Scientist: A leucine on a helix near the target's C terminus lies where the nanobody's CDR1 and CDR3 meet. The target is an FMN-binding protein from Methylotenera sp., possibly just one domain of it: MIIPVTLWAEPYLTTAQFLENAFGASQPKIETLWITKDVAVQTEKILGHAPKQLRIRYWSNASQTAWILDEVGKEEPITAGFVIQSGKLNQAMVLNYRESRGGEVRHSNFLKQYQGADLQKDYQLDKNIDGISGATLSVRAMGRMARLALYYDHISHSETLLTEPH

The starting nanobody, numbered sequentially along its chain, is: QVQLVETGGGLVQAGGSLRLSCATSGFTFGPLLMGWYRQAPGKERELVASIAILGKIKYADSVKGRFTISRDNAKNTISLEMNSLKPDDTAVYYCNIRLGLSPSSDNWGQGTQVTVSS

In silico complex, binder last:
């Protein structure tokens, strides 16, 4: 009996394809966000669980940041990419989806709803995101990752601001 | 509406200590920067200390080694421990937060007087 690895669909997008889509011919800077104690506390409030990593790699240029995040939908992780410009979501994409149901979160009709979304003071999005029947857990995971990317983008600017004169 | 409330100012003799505190509220995320500025009569407002949400700190040269800033992101408070105070430290001390990338996102407290006598 053979369990063919080819039954697992390839990722919808590789990291390189996502970054090319986000930055075009530009070469983004590769950066590190350190998950300090206070960042971890807020991450846990957004995700409902502790972060799994001590640091998050991200990509930036003068106008935008890009984030690749993983969250479990029902039983397996969804890998999603988020591009943030001027503190708002510009783009959300699914890079990999690993379950038989709920993959509709990768479709452009769902994902375009995130465009222009921002975080409110309660860390919820300022837009209503219509769900997908039969994909509730996947939609919720996408929402958690979108909110997390916006939070990480916001705090990623703090040390640069510290060194600038006022 | 963003609010900043300073406490802990007062009169102290040279060589003494004070601890300033600032409670902040009314914003979406923890501020990118929180800090203390001061302004003596006839002088421009100057940075005393600033602390970023990720933990990096900047001090004015005139206070390094004497002052210690800290922030509590869960409570949205900052503190300034001021030791070995000098008459030149006399000023109104203002709590400040920077919410975003634009300087227009700066928010200021009303200030608390610190007076250091000889």
């Amino acid at each position: 009996m053979i369990i063919p690895v080819t039954l697992w669909a390839e990722p919808y997008l590789t990291t390189a394809q996502f970054l090319e889509n986000a930055f075009g011919a530009s070469q983004p800077k590769i950066e590190t966000l350190w998950i300090t104690k206070d960042v971890a506390v807020q991450t846990e409030k957004i995700l409902g669980h502790a972060p799994k990593q001590l640091r998050i790699r991200y990509w930036s240029n003068a106008s935008q940041t890009a984030w690749i995040l993983d969250e479990v939908g029902k039983e397996e992780p969804i890998t999603a990419g988020f591009v943030i410009q001027s503190g708002k979501l510009n783009q959300a994409m699914v890079l990999n989806y690993r379950e038989s149901r709920g993959g509709e979160v990768r479709h452009s009709n769902f994902l375009k709803q995130y465009q222009g979304a921002d975080l409110q003071k309660d860390y919820q999005l300022d837009k209503n995101i219509d769900g997908i029947s039969g994909a509730t857990l996947s939609v919720r995971a996408m929402g958690r990752m979108a909110r997390l990317a916006l939070y990480y983008d916001h705090i990623s600017h703090s040390e640069t601001l510290l060194t600038e004169p006022h | 509406q963003v609010q900043l409330v300073e406490t802990g100012g007062g009169l102290v003799q040279a060589g003494g200590s004070l601890r300033l505190s600032c409670a902040t509220s009314g914003f979406t995320f923890g501020p990118l920067l929180m800090g203390w500025y001061r302004q003596a009569p006839g002088k421009e407002r100057e940075l005393v200390a600033s602390i970023a949400i990720l933990g990096k700190i900047k001090y004015a040269d005139s206070v390094k080694g004497r002052f210690t800033i800290s922030r509590d992101n869960a409570k949205n408070t900052i503190s300034l421990e001021m030791n070995s105070l000098k008459p030149d430290d006399t000023a109104v001390y203002y709590c400040n937060i920077r919410l975003g990338l634009s300087p227009s996102s700066d928010n200021w407290g009303q200030g608390t007087q610190v007076t250091v006598s000889s």

Colleague: That leucine is the target's L161. Every structure and outcome here is computed, and none is measured.

Scientist: The binder's L101, in CDR3, rests on the target's H157 and L161. Is binding predicted to be gained or reduced with L101Y?

Colleague: Reduced. Tyrosine keeps H157, reaches G87 and hydrogen-bonds to D153, but leaves L161. The new bond probably cannot replace that nonpolar contact.

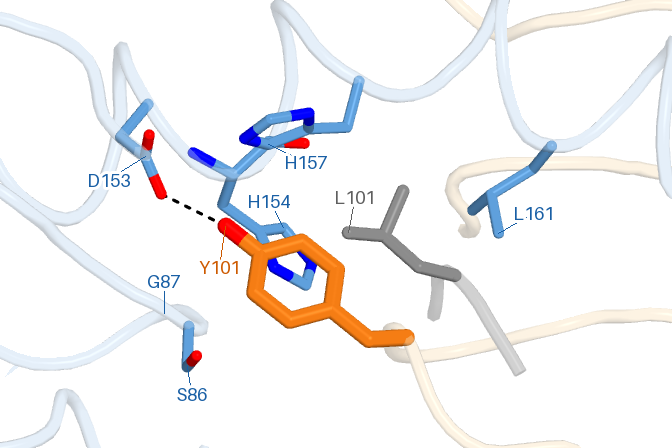
L101Y near the target's G87, D153, H157 and L161, with the old side chain gray, the new one orange and target residues blue. These views use one predicted model apiece and draw its polar contacts as dashes; the text goes by what most predictions agree on, which may be fewer bonds.

Scientist: The binder's L33, in CDR1, touches the target's L161 and L162. What affinity change is expected for L33V?

Colleague: An increase, so this mutant becomes the running best. Valine keeps both contacts, while the binder's T28 and F29 shift toward the target's K45. The shorter side chain may let the loop settle differently.

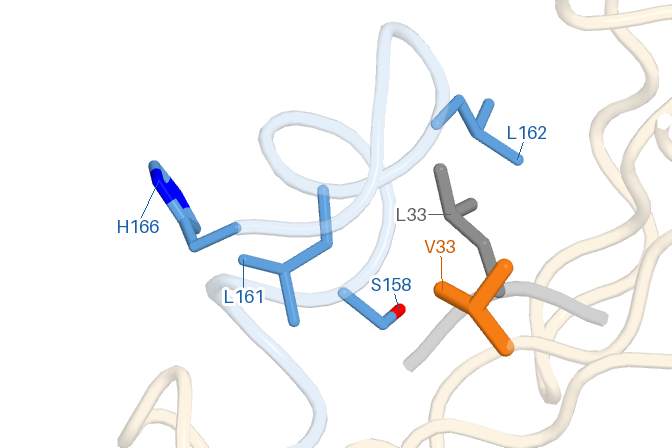
L33V beside the target's L161 and L162.

Scientist: The binder's M34, also in CDR1, has no lasting target contact. Is M34Q likely to reinforce the interaction?

Colleague: Yes, likely reinforced, and it joins the running best. Glutamine makes no steady contact either. The binder's R71 gains a salt bridge to the target's D38, while its S50 loses a hydrogen bond to the target's L162 backbone. Any benefit seems indirect.

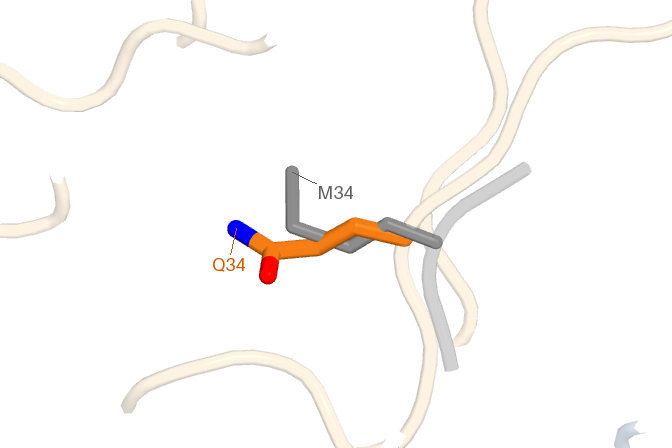
M34Q, with no target residue close enough to show.

Scientist: The binder's L32, in CDR1, sits against the target's H154, I155 and L161. Does predicted binding rise or fall with L32N?

Colleague: It falls sharply, and the mutant has no reliable placement on the target. Polar asparagine presumably suits this largely nonpolar patch poorly.

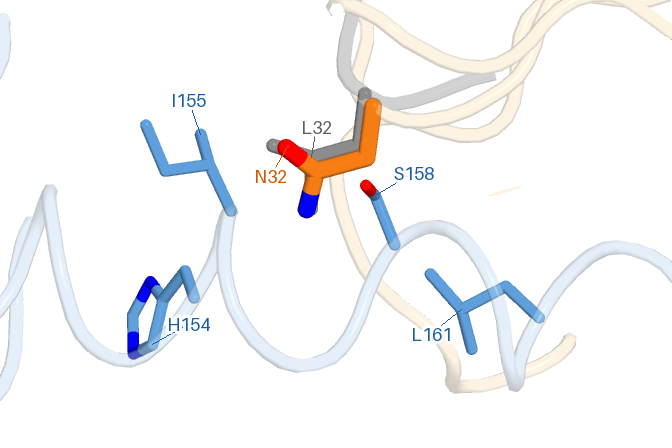
L32N laid onto the earlier design's pose, near the target's H154, I155 and L161.

Scientist: In CDR3, the binder's R98 touches the target's L161, forms a salt bridge with E164 and hydrogen-bonds to H166. What is expected of affinity with R98S?

Colleague: A large decrease. Serine only touches H166, and the binder's L32 also loses the target's L161. Serine probably lacks both the reach and the charge needed here.

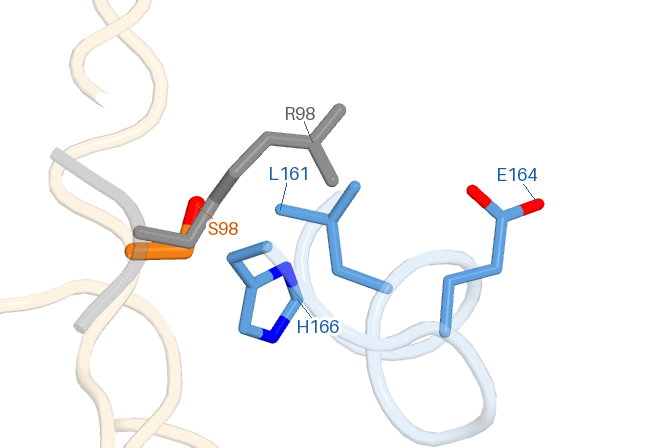
R98S with the target's L161, E164 and H166.

Scientist: The binder's F29, in CDR1, lies against the target's Q42, K45, I46, D122 and Y123. Is F29Y likely to strengthen the interaction?

Colleague: No, it is likely left about as is, and the running best keeps phenylalanine. Tyrosine retains Q42, D122 and Y123 but loses K45 and I46. The ring may be what matters, with the hydroxyl adding no evident benefit.

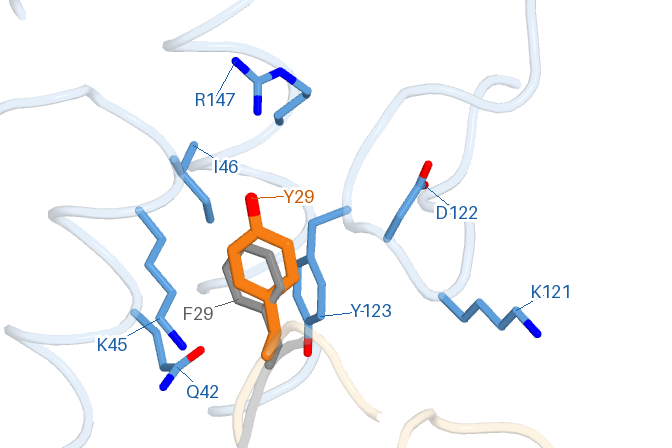
F29Y among the target's Q42, K45, I46, D122 and Y123.

Scientist: In the running best, L101 touches the target's H154 and H157. Is modelled binding gained or reduced with L101Q?

Colleague: Greatly reduced. Glutamine only grazes H157 and L161, suggesting that its flexible, polar side chain cannot reproduce leucine's packing.

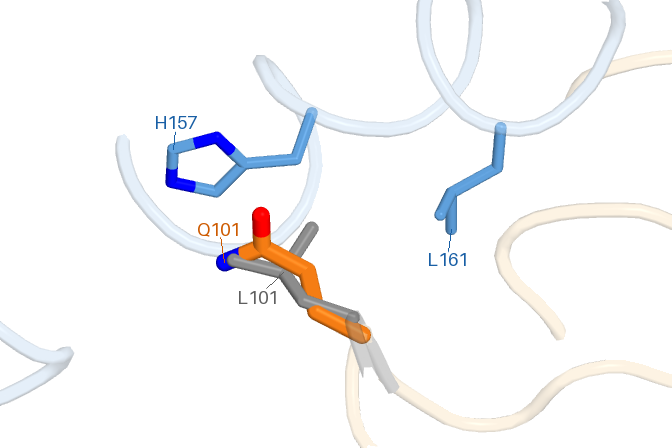
L101Q near the target's H157 and L161, with the old binder laid onto the new pose.

Scientist: The binder's A52, in CDR2, nestles against the target's S158, E159 and L162. What affinity change is expected for A52R?

Colleague: A large decrease. Arginine hydrogen-bonds to the backbone of S158 and L161, but the binder's K56 and K58 lose the target's L162, and the R98 salt bridge breaks. Its bulk probably displaces the surrounding contacts.

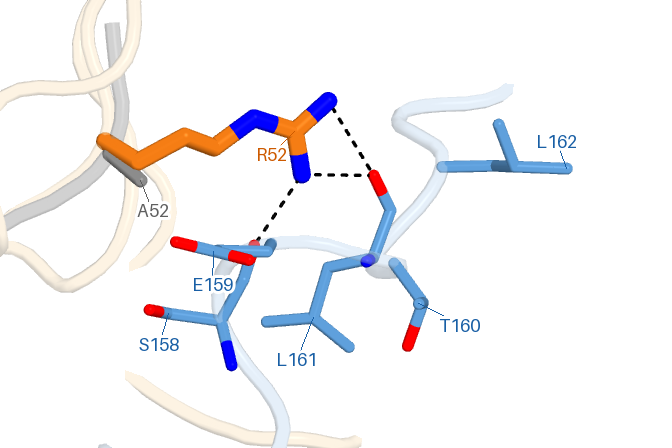
A52R beside the target's S158, E159, L161 and L162.

Scientist: Back at the binder's R98, with its contacts to the target's L161, E164 and H166, is R98Y likely to reinforce the interaction?

Colleague: No, likely badly undermined. Tyrosine touches L161 and H166 but forms no salt bridge, and the binder's L32 and L101 lose contacts. Both replacements remove the charge, which suggests that size alone is insufficient.

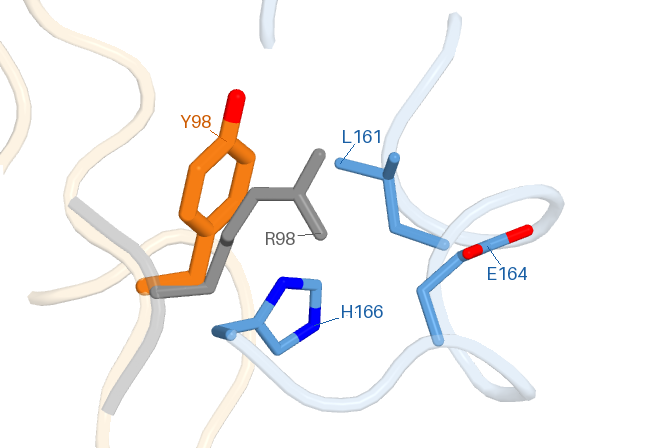
R98Y with the target's L161, E164 and H166.

Scientist: The binder's S50, in CDR2, only brushes the target's L162. Is binding predicted to be gained or reduced with S50F?

Colleague: Reduced. Phenylalanine hardly reaches L162 either, although the binder's K58 gains a hydrogen bond to that residue's backbone. The contacts leave this loss unexplained.

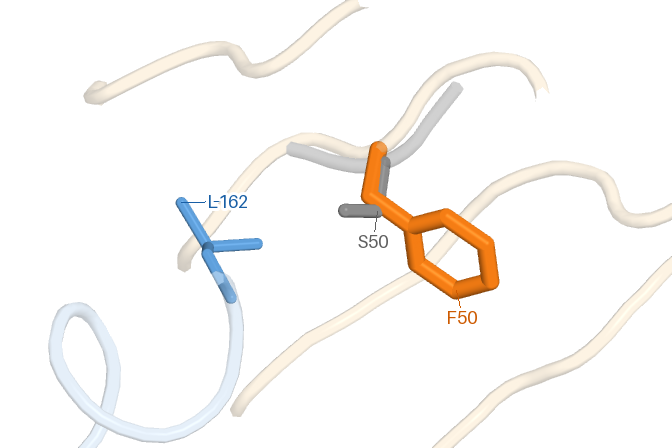
S50F near the target's L162.

Scientist: What affinity change is expected for L32G, at the binder leucine facing the target's H154, I155 and L161?

Colleague: A large decrease, with no trustworthy model of the complex. Glycine has no side chain to cover that patch and may also loosen the loop.

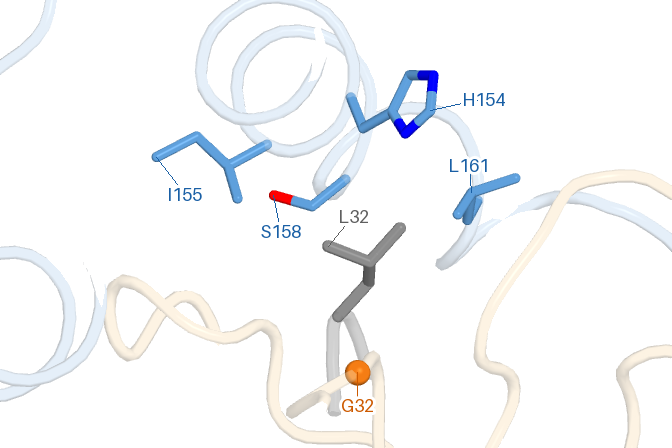
L32G laid onto the earlier design's pose, near the target's H154, I155 and L161.

Scientist: And L32F, facing those same target residues? Is the interaction likely to be reinforced?

Colleague: No, likely severely undermined, and again the placement is uncertain. Phenylalanine is nonpolar too, so the three mutants together suggest that leucine's size and shape matter alongside its hydrophobicity.

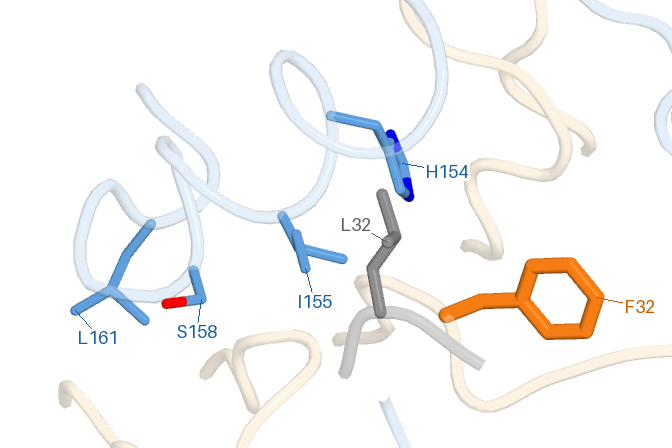
L32F with the target's H154, I155 and L161.

Scientist: The binder's G30, in CDR1, hydrogen-bonds through its backbone to the target's Q42. Does predicted binding rise or fall with G30L?

Colleague: It rises, and the mutation joins the running best. Leucine keeps the backbone bond and lies against the target's D38 and Q42. That added packing apparently outweighs losing the binder's R71 salt bridge to D38.

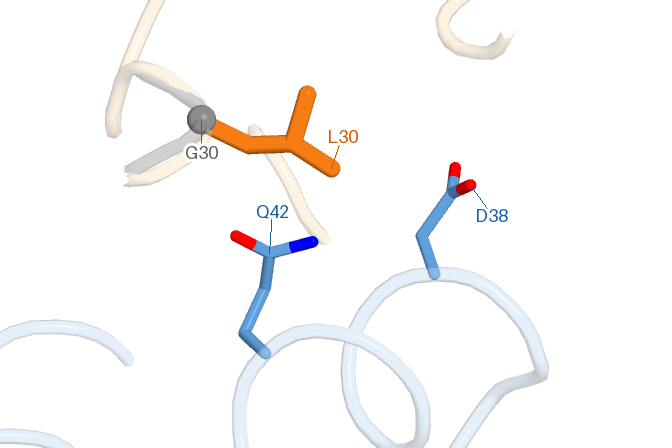
G30L beside the target's D38 and Q42.

Scientist: The binder's L101 still touches the target's H154 and H157. What affinity change is expected for L101N?

Colleague: A decrease. Asparagine touches and hydrogen-bonds to H154 but loses H157. As with tyrosine, a new hydrogen bond seems a poor trade for leucine's fit.

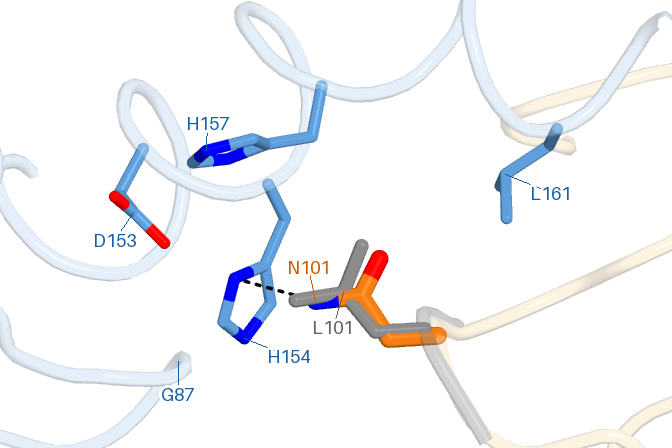
L101N near the target's H154 and H157.

Scientist: The binder's K56, in CDR2, lies along the target's E159 and L162. Is K56R likely to reinforce the interaction?

Colleague: No, it is likely left about as is, so lysine stays. Arginine keeps both contacts and adds a salt bridge to E159, whose benefit may be offset by the cost of shedding water.

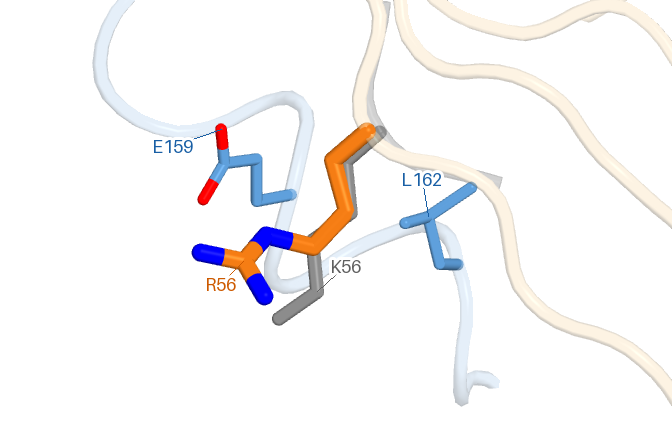
K56R with the target's E159 and L162.

Scientist: Which design comes out best overall?

Colleague: The one carrying L33V, M34Q and G30L, with a confidently modelled interface and far better predicted binding than the start: QVQLVETGGGLVQAGGSLRLSCATSGFTFLPLVQGWYRQAPGKERELVASIAILGKIKYADSVKGRFTISRDNAKNTISLEMNSLKPDDTAVYYCNIRLGLSPSSDNWGQGTQVTVSS

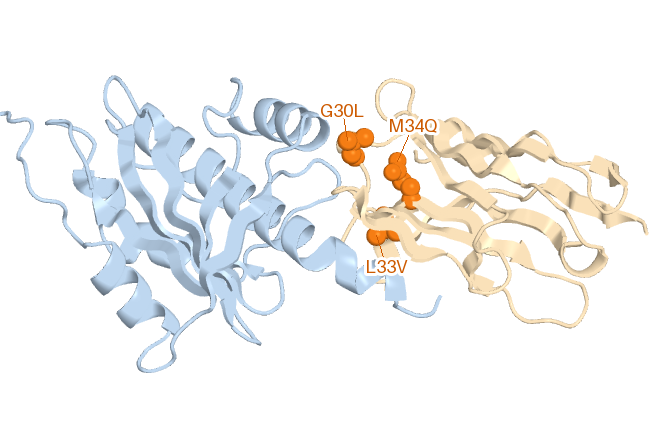
The whole final complex, with the target pale blue, the binder pale orange and the side chains that differ from the start as orange spheres.

Scientist: What does this target want from a binder?

Colleague: The predictions favor close packing along the target helix bearing H154, I155, H157, L161 and L162. On the binder, that means leucines at 32 and 101, a compact valine at 33 and a small residue at 52, with arginine at 98 to reach the target's E164. Against the target helix bearing D38 and Q42, they favor leucine at binder position 30 and accept either aromatic ring tried at 29. Glutamine is preferred to methionine at 34, apparently indirectly, and lysine or arginine serves at 56.

They disfavor bulk at 50 or 52, loss of the charge at 98, and polar or aromatic replacements at 32 and 101. An extra hydrogen bond or salt bridge is no guarantee of better predicted binding, especially when it costs existing packing.